The target is the mRNA interferase RelE/StbE from Halanaerobiales.

Target sequence: MKLKFHPEVKNDIDNLDGSVKPRLKSTLNKIKRSPELGKPLGNKSGIDLSGCLKIYFYRKKYRVVYQIMNEEEVMVWSVGKREDQVVYISAYKRILEKGR

Starting minibinder sequence: GFEGFRDRVYEVPDESLAAFREAVGKGDEEELEARIDGGLAELERIEKGLSKEDQVKAEDYFEMLDDIYNAVGPEAALAVYEERKAELEKKYQ

Predicted starting complex, target first:
Amino acid sequence: MKLKFHPEVKNDIDNLDGSVKPRLKSTLNKIKRSPELGKPLGNKSGIDLSGCLKIYFYRKKYRVVYQIMNEEEVMVWSVGKREDQVVYISAYKRILEKGR
Amino acid sequence: GFEGFRDRVYEVPDESLAAFREAVGKGDEEELEARIDGGLAELERIEKGLSKEDQVKAEDYFEMLDDIYNAVGPEAALAVYEERKAELEKKYQ
């Protein structure tokens, strides 16, 4: 699978501590090889991420939100800390921007 | 790669996972997640007290826990956490 990234994911990555970035790289490689291993997301409280997947990394403290777009491509929508809904809100907004 | 990831997800047989889920799985999903978070925090506390050599080994173990949680589920991760905690308590009595 080929990974594609929403442009704002660069800022998500740049905001990570240096110790987290190597673990993110390892996690992205796992997604590229086996994207189906992520946990499905859904619609919660009006934040509809149905069709997206999540994967935790760095001692379950961070998440990648991504989507299998077709048989060849995976879109990474957001990366962030496992705090409340920040990573999910970012993914949702970015998906809405791409959707129109 | 994927072979390495699969190897680390490795060693929880389907029968054992089903039995573990039965023993745990009538509980609240949020309670199970809280137990995992508490277990991770405890392992982190123990890790800070280890030698630098053992801290390097602990890092691989935390990545394995993430891999098991992501690929198999929270019940499998909790089982591996309890095994790791017991191992460390035995080694560093």
């Amino acid at each position: 699978m080929k990974l594609k990234f929403h442009p704002e994911v660069k800022n998500d990555i740049d905001n990570l501590d240096g110790s987290v970035k190597p673990r993110l790289k390892s996690t992205l490689n796992k997604i590229k090889r086996s994207p189906e291993l992520g946990k499905p997301l859904g619609n919660k409280s009006g934040i509809d991420l149905s069709g997206c997947l999540k994967i935790y990394f760095y001692r379950k403290k961070y998440r990648v939100v991504y989507q299998i777009m077709n048989e060849e491509e995976v879109m990474v929508w957001s990366v962030g800390k496992r705090e409340d809904q920040v990573v999910y809100i970012s993914a949702y907004k970015r998906i809405l921007e791409k959707g129109r | 790669g994927f072979e390495g990831f699969r190897d680390r997800v490795y060693e929880v047989p389907d029968e054992s996972l089903a039995a573990f889920r039965e023993a745990v799985g009538k509980g609240d999903e949020e309670e199970l997640e809280a137990r995992i978070d508490g277990g991770l925090a405890e392992l982190e506390r123990i890790e800070k007290g280890l030698s630098k050599e053992d801290q390097v080994k602990a890092e691989d173990y935390f990545e394995m826990l993430d891999d098991i949680y992501n690929a198999v589920g929270p019940e499998a991760a909790l089982a591996v956490y309890e095994e790791r905690k017991a191992e460390l308590e035995k080694k560093y009595q």

All structures and binding changes described here are computed predictions, not laboratory measurements.

## Step 1: G73E

The binder's Gly73 lies in a loop, with no steady target contact. How would G73E change the interaction with the target?

Prediction: It would strengthen it, and G73E joins the baseline. Glu73 makes no lasting contact either, but the pose shifts. Binder Glu33 gains a salt bridge to target Arg82, while binder Asp37 loses one to target Lys60. Binder Tyr69 trades packing against target Tyr56 for a backbone hydrogen bond with target Lys39. The benefit is probably indirect.

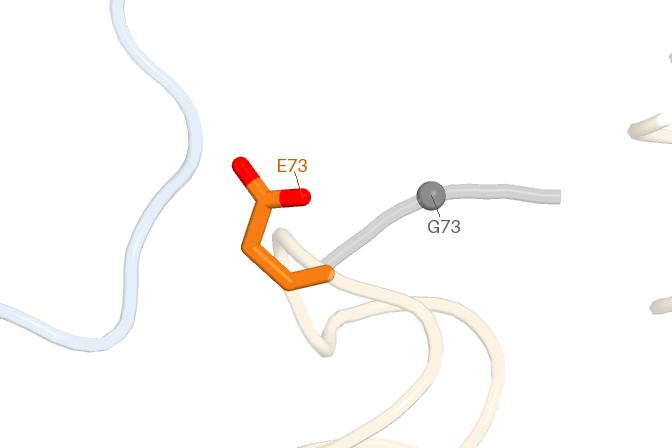
G73E, with the old binder laid onto the new pose: the old side chain is gray and the new one orange, while target residues, blue in close-ups, are too distant to appear. The close-ups each come from a single predicted structure, whose polar contacts are dashed; the text counts only contacts that most of the models share.

## Step 2: E44V, E47R and D66S

Binder Glu44 and Glu47, in helix 2, form salt bridges with target Arg59, and Glu44 also pairs with target Lys61. Binder Asp66, in helix 3, rests against the target's Phe57 and Arg59 and hydrogen-bonds to the backbone of its Tyr58, Arg59 and Lys60. Are E44V, E47R and D66S together predicted to strengthen or weaken binding?

Prediction: They weaken it greatly, so the baseline stays. The variant cannot be placed reliably on the target. Removing three acids and adding an arginine opposite a basic patch probably spoils the charge match.

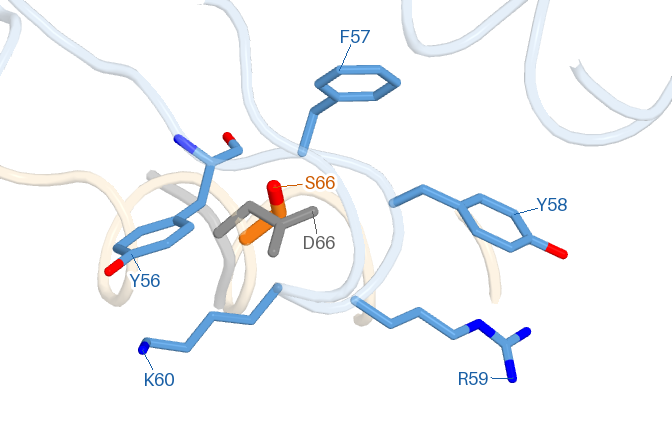
D66S, laid onto the earlier pose, beside target residues Tyr56 through Lys60.

## Step 3: I36Q and E89D

Binder Ile36, in helix 2, leans on target Lys60, while binder Glu89, in helix 4, has no steady partner. With I36Q and E89D, in which direction does predicted binding move, if any?

Prediction: Upward, and both mutations enter the baseline. Gln36 hydrogen-bonds to target Lys60, while Asp89 stays off the interface. Binder Asp37 regains its bridge to that lysine, and binder Glu33 engages target Tyr56. A polar neighbour may suit the lysine's charged tip, though neither mutation is tested alone.

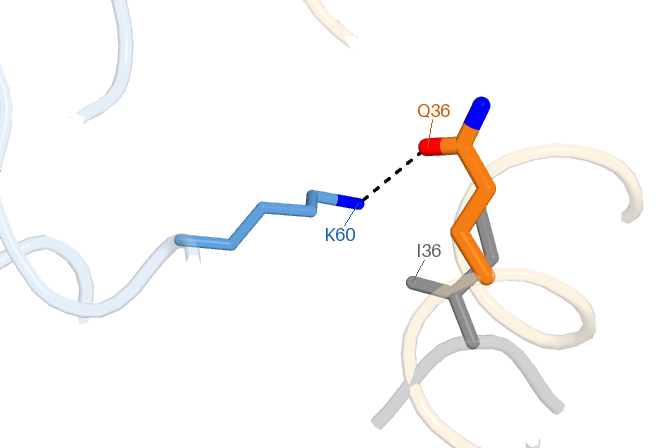
I36Q beside target Lys60.

## Step 4: F62W and N70M

In helix 3, binder Phe62 lies against target Arg59. Binder Asn70 touches target Ile55 and Tyr56 and hydrogen-bonds to the latter's backbone. Suppose F62W and N70M are introduced: what happens to binding?

Prediction: Binding decreases sharply, and neither is kept. Trp62 still meets target Arg59, but Met70 moves to target Thr27 and Lys30, and binder Glu63 loses its bonds to target Ser26 and Lys30. Methionine's side chain cannot replace the amide's hydrogen bond, a plausible cause, although tryptophan's bulk may contribute.

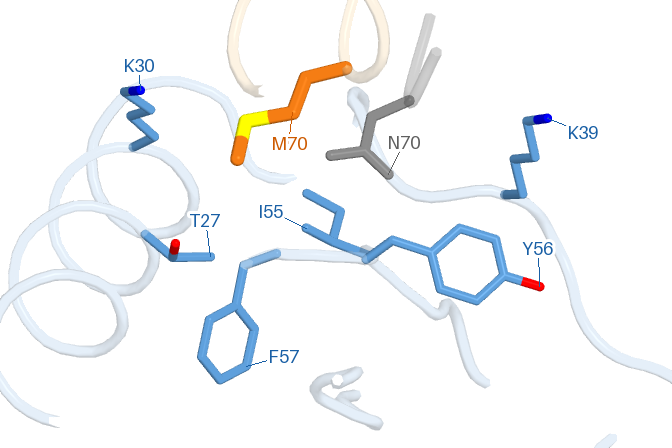
N70M with target residues including Thr27, Lys30, Ile55 and Tyr56.

## Step 5: K90A

Binder Lys90, in helix 4, makes no lasting target contact. May I ask whether K90A is bad news for binding?

Prediction: No, neither good nor bad, and the baseline stands. Ala90 is also off the interface, which probably explains the indifference.

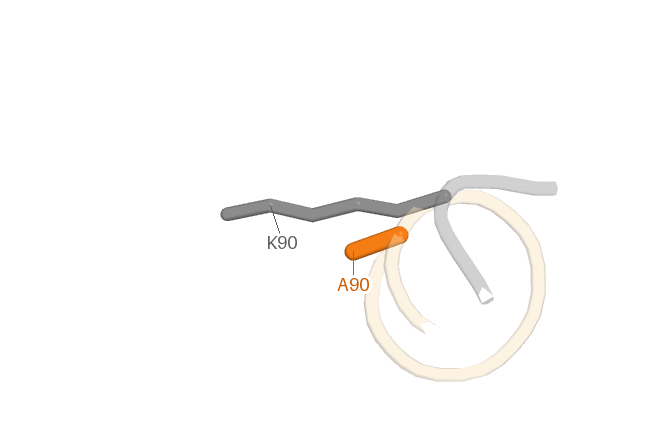
K90A, with no target residue near enough to draw.

## Step 6: Q36T and E63Q

Binder Gln36 hydrogen-bonds to target Lys60. Binder Glu63, in helix 3, touches the target's Arg23, hydrogen-bonds to its Ser26 and forms a salt bridge with its Lys30. Do Q36T and E63Q weaken binding?

Prediction: Yes, they do, and both are dropped. Thr36 and Gln63 preserve the hydrogen bonds, but Gln63 loses target Arg23 and Lys30. The missing negative charge is the likelier cause.

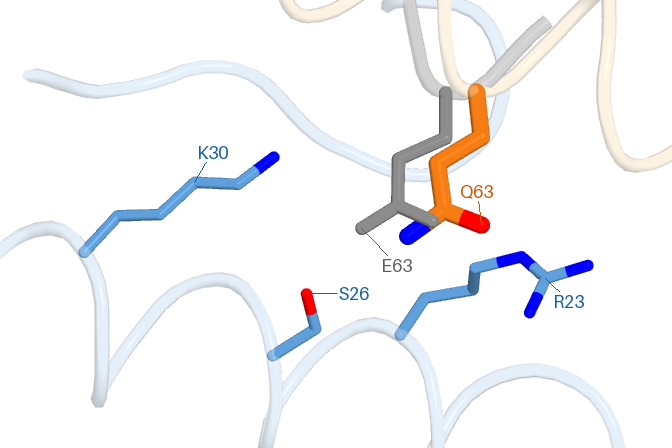
E63Q with target Arg23, Ser26 and Lys30.

## Step 7: E44L, E47A and D67E

Binder Glu44 pairs with target Arg59 and Lys61, binder Glu47 with target Arg59, and binder Asp67, in helix 3, with target Lys30. How would E44L, E47A and D67E change the interaction?

Prediction: They would weaken it severely, so none is kept. No dependable pose emerges. Since D67E preserves charge, suspicion falls on the nonpolar replacements facing the target's basic side chains.

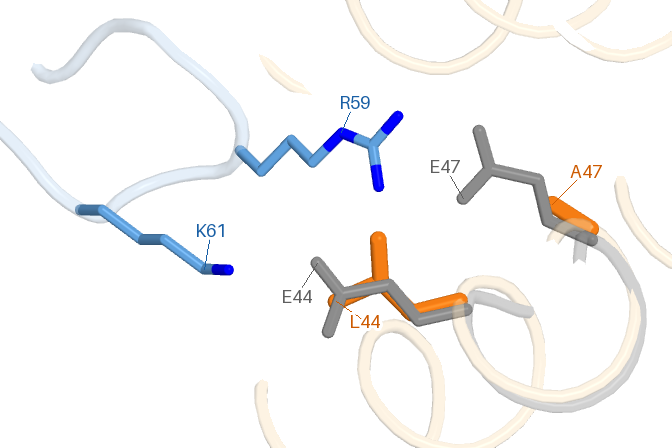
E44L and E47A, laid onto the earlier pose, with target Arg59 and Lys61.

## Step 8: E33W, E59Y and E63D

Binder Glu33, in helix 2, forms salt bridges with target Lys54 and Arg82 and hydrogen-bonds to target Tyr56. In helix 3, binder Glu59 pairs with target Arg23 and Arg59, while binder Glu63 contacts target Arg23, Ser26 and Lys30. Are E33W, E59Y and E63D predicted to strengthen or weaken binding?

Prediction: They weaken it, leaving the baseline in place. Trp33 rests on target Tyr56 and Lys60, Tyr59 touches target Arg23, and the shorter Asp63 keeps only the bridge to target Lys30. Aromatic packing apparently fails to repay the lost polar contacts.

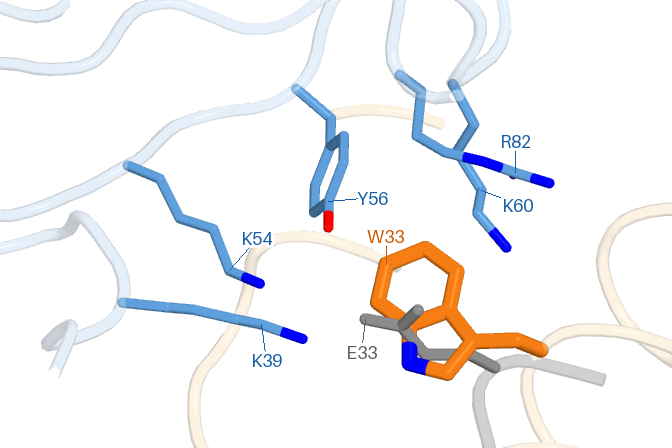
E33W with target Lys39, Lys54, Tyr56, Lys60 and Arg82.

## Step 9: D66W

Binder Asp66 touches target Phe57 and Arg59 and hydrogen-bonds to the target's loop backbone from Tyr58 to Lys60. For D66W, what is the direction of any change in binding?

Prediction: There is no clear change, and Asp66 stays. Trp66 gives up the loop but lies against target Thr27, Lys30, Ile55 and Phe57, hydrogen-bonding to the target's Thr27 and Tyr56 backbone. Binder Glu63 trades its bonds with target Ser26 and Lys30 for a bridge to target Arg23. Gains and losses seem to cancel.

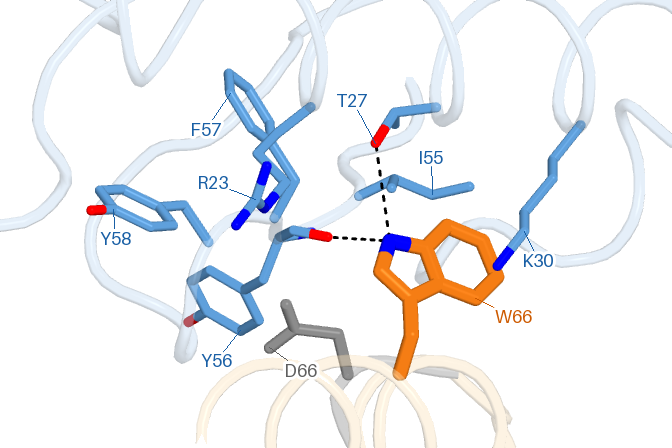
D66W with target residues including Thr27, Lys30, Ile55, Tyr56 and Phe57.

## Step 10: Y69F

Binder Tyr69, in helix 3, sits against target Lys60 and makes a backbone hydrogen bond with target Lys39. If Y69F is introduced, what happens to binding?

Prediction: Binding stays about the same, and Tyr69 remains. Phe69 keeps both contacts, suggesting that the hydroxyl adds little.

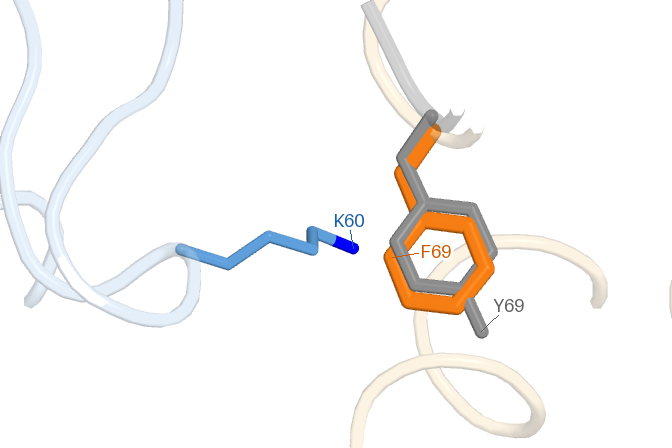
Y69F beside target Lys60.

## Step 11: E47A

Binder Glu47 forms a salt bridge with target Arg59. Would E47A be bad news for binding?

Prediction: No, nor good news, so the baseline holds. Ala47 loses the contact, but binder Glu44 now packs against the same arginine. The bridge looks dispensable, which points toward position 44 in steps 2 and 7 without isolating it.

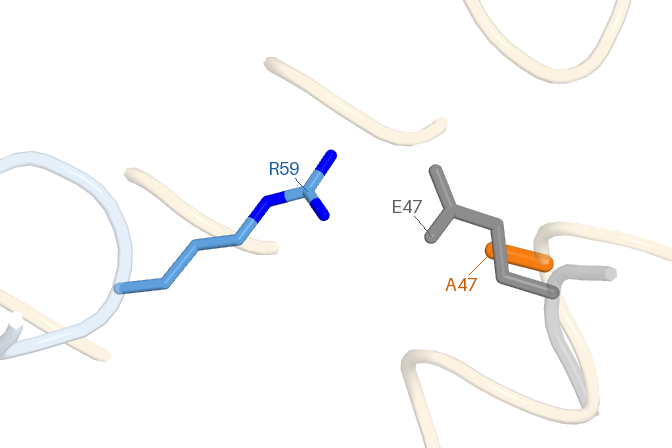
E47A beside target Arg59.

## Step 12: Q36W

Binder Gln36 hydrogen-bonds to target Lys60. Does Q36W weaken binding?

Prediction: No, binding looks unaffected, and Gln36 is retained. Trp36 only grazes the lysine, and binder Tyr69 replaces binder Glu33 against target Tyr56. The glutamine's hydrogen bond thus seems inessential, and may not explain step 3.

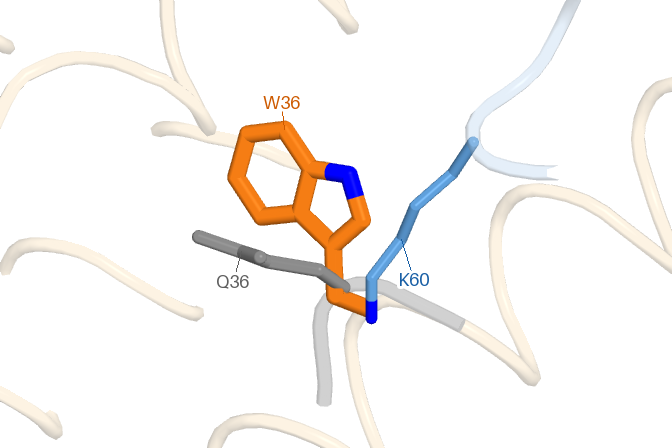
Q36W beside target Lys60.

## Step 13: D66L, Y69F and D89E

Binder Asp66 bonds to the target's loop backbone, binder Tyr69 contacts target Lys39 and Lys60, and binder Asp89 has no steady partner. How would D66L, Y69F and D89E change the interaction?

Prediction: They would weaken it greatly, and all are discarded. Leu66 lies along target Phe57 to Lys60 without hydrogen bonds, and binder Glu63 loses target Ser26. Phe69 keeps its contacts and Glu89 makes none. With Y69F neutral alone, leucine is the main suspect: it may cover polar backbone without the compensating bonds tryptophan finds.

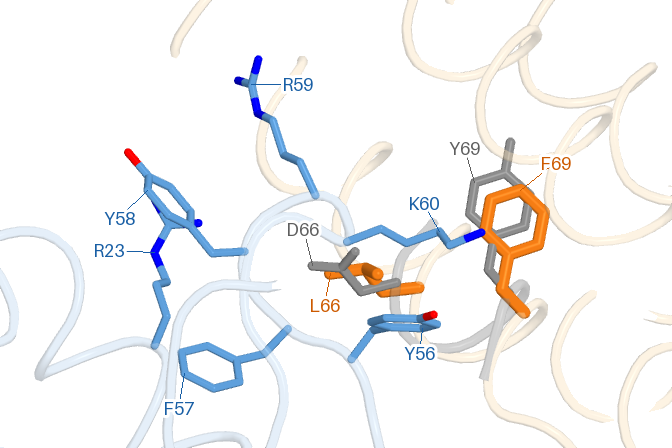
D66L and Y69F with target Arg23 and Tyr56 through Lys60.

## Step 14: N70Y

Binder Asn70 nestles against the target strand at Ile55 and Tyr56, hydrogen-bonding to its backbone. Is N70Y predicted to strengthen or weaken binding?

Prediction: It weakens it, so Asn70 stays. Tyr70 touches target Lys30, Leu37 and Ile55 but lacks the backbone bond. Binder Glu63 loses its bridge to target Lys30, and binder Asp66 part of its hold on the target loop. Like methionine, tyrosine seems to sacrifice a well-placed amide and disturb its neighbours.

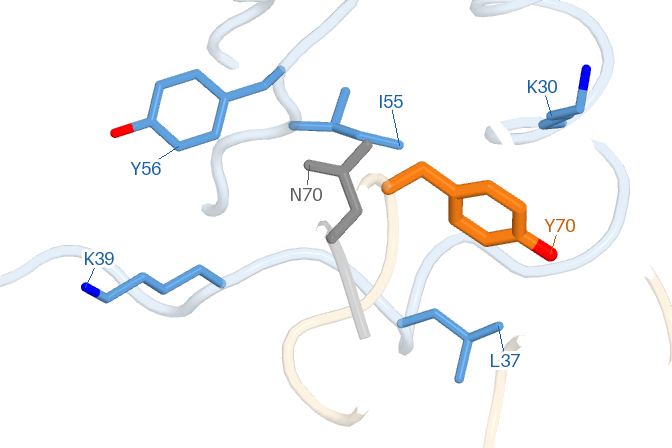
N70Y with target Lys30, Leu37, Lys39, Ile55 and Tyr56.

## Step 15: G25K, E30S and A76Q

The binder's Gly25, Glu30 and Ala76, in helices 1, 2 and 4 respectively, lack steady target contacts. With G25K, E30S and A76Q, which way does binding move, if at all?

Prediction: Upward, and all three join the baseline. Gln76 just brushes target Leu37, while binder Lys25 and Ser30 stay off the interface. Binder Glu44 gains packing against target Arg59, and binder Glu33 loses it against target Tyr56. These small changes do not explain the improvement.

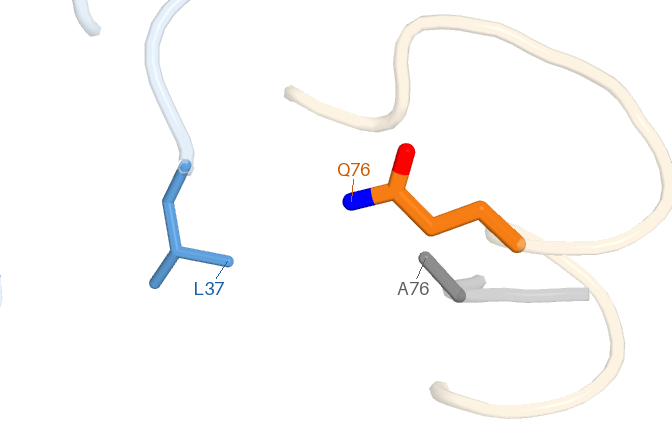
A76Q beside target Leu37.

## Step 16: V72T and V80I

Binder Val72, in a loop, touches target Lys39, while binder Val80, in helix 4, has no lasting contact. Suppose V72T and V80I go in: what happens to binding?

Prediction: Binding holds roughly steady, and neither is kept. Thr72 preserves the contact, probably because it resembles valine in shape, and Ile80 makes none. Binder Glu29 gains a bridge to target Lys39, while binder Glu63 loses packing against target Lys30.

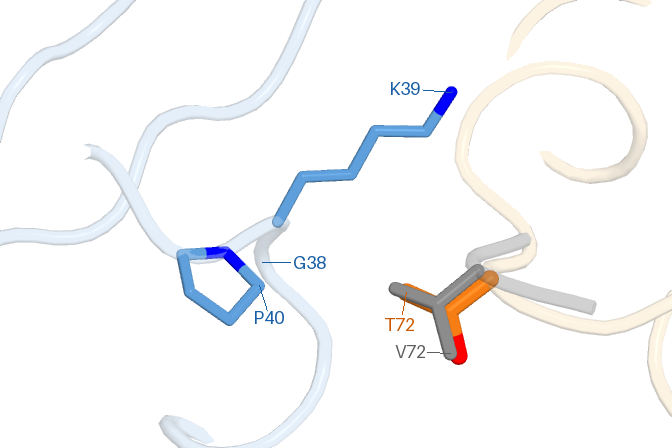
V72T with target Gly38, Lys39 and Pro40.

## Which design comes out best?

The step 15 baseline carries G25K, E30S, I36Q, G73E, A76Q and E89D. It is predicted to bind far better than the starting design, with a confidently modelled interface.

Final sequence: GFEGFRDRVYEVPDESLAAFREAVKKGDESELEARQDGGLAELERIEKGLSKEDQVKAEDYFEMLDDIYNAVEPEQALAVYEERKAELDKKYQ

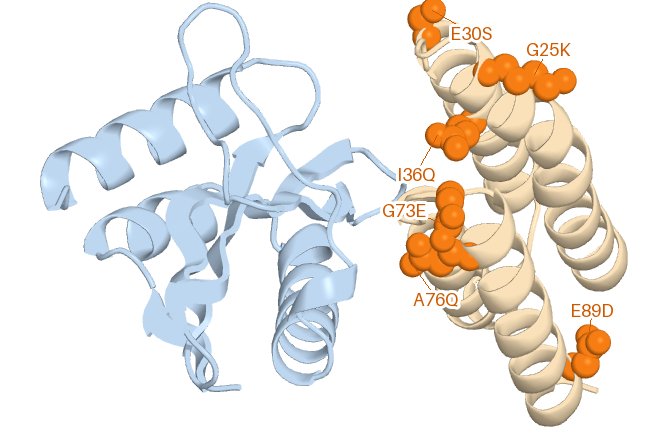
The final complex, with the target pale blue, the binder pale orange and side chains that differ from the start as orange spheres.

## What does this target want from a binder?

The predictions favor an acidic face on binder helices 2 and 3. Binder Glu33 and Asp37 meet target Lys60 and Arg82, binder Glu44 meets target Arg59 and Lys61, binder Glu59 meets target Arg23 and Arg59, and binder Glu63 and Asp67 meet target Lys30. The binder's Leu40, Phe62 and Tyr69 add nonpolar packing along target Arg59 and Lys60.

They also favor short polar side chains that reach the target's backbone: asparagine at binder position 70 and aspartate at 66, although tryptophan at 66 does about as well through different contacts. Binder positions 36, 47, 69 and 72 each tolerate some change, and mutations outside the main interface can help.

The changes to avoid, by these predictions, are a bulky residue at binder position 70 and, on evidence from combined mutations only, leucine at 66, loss of charge at 44 or 63, and removal of several interface acids at once.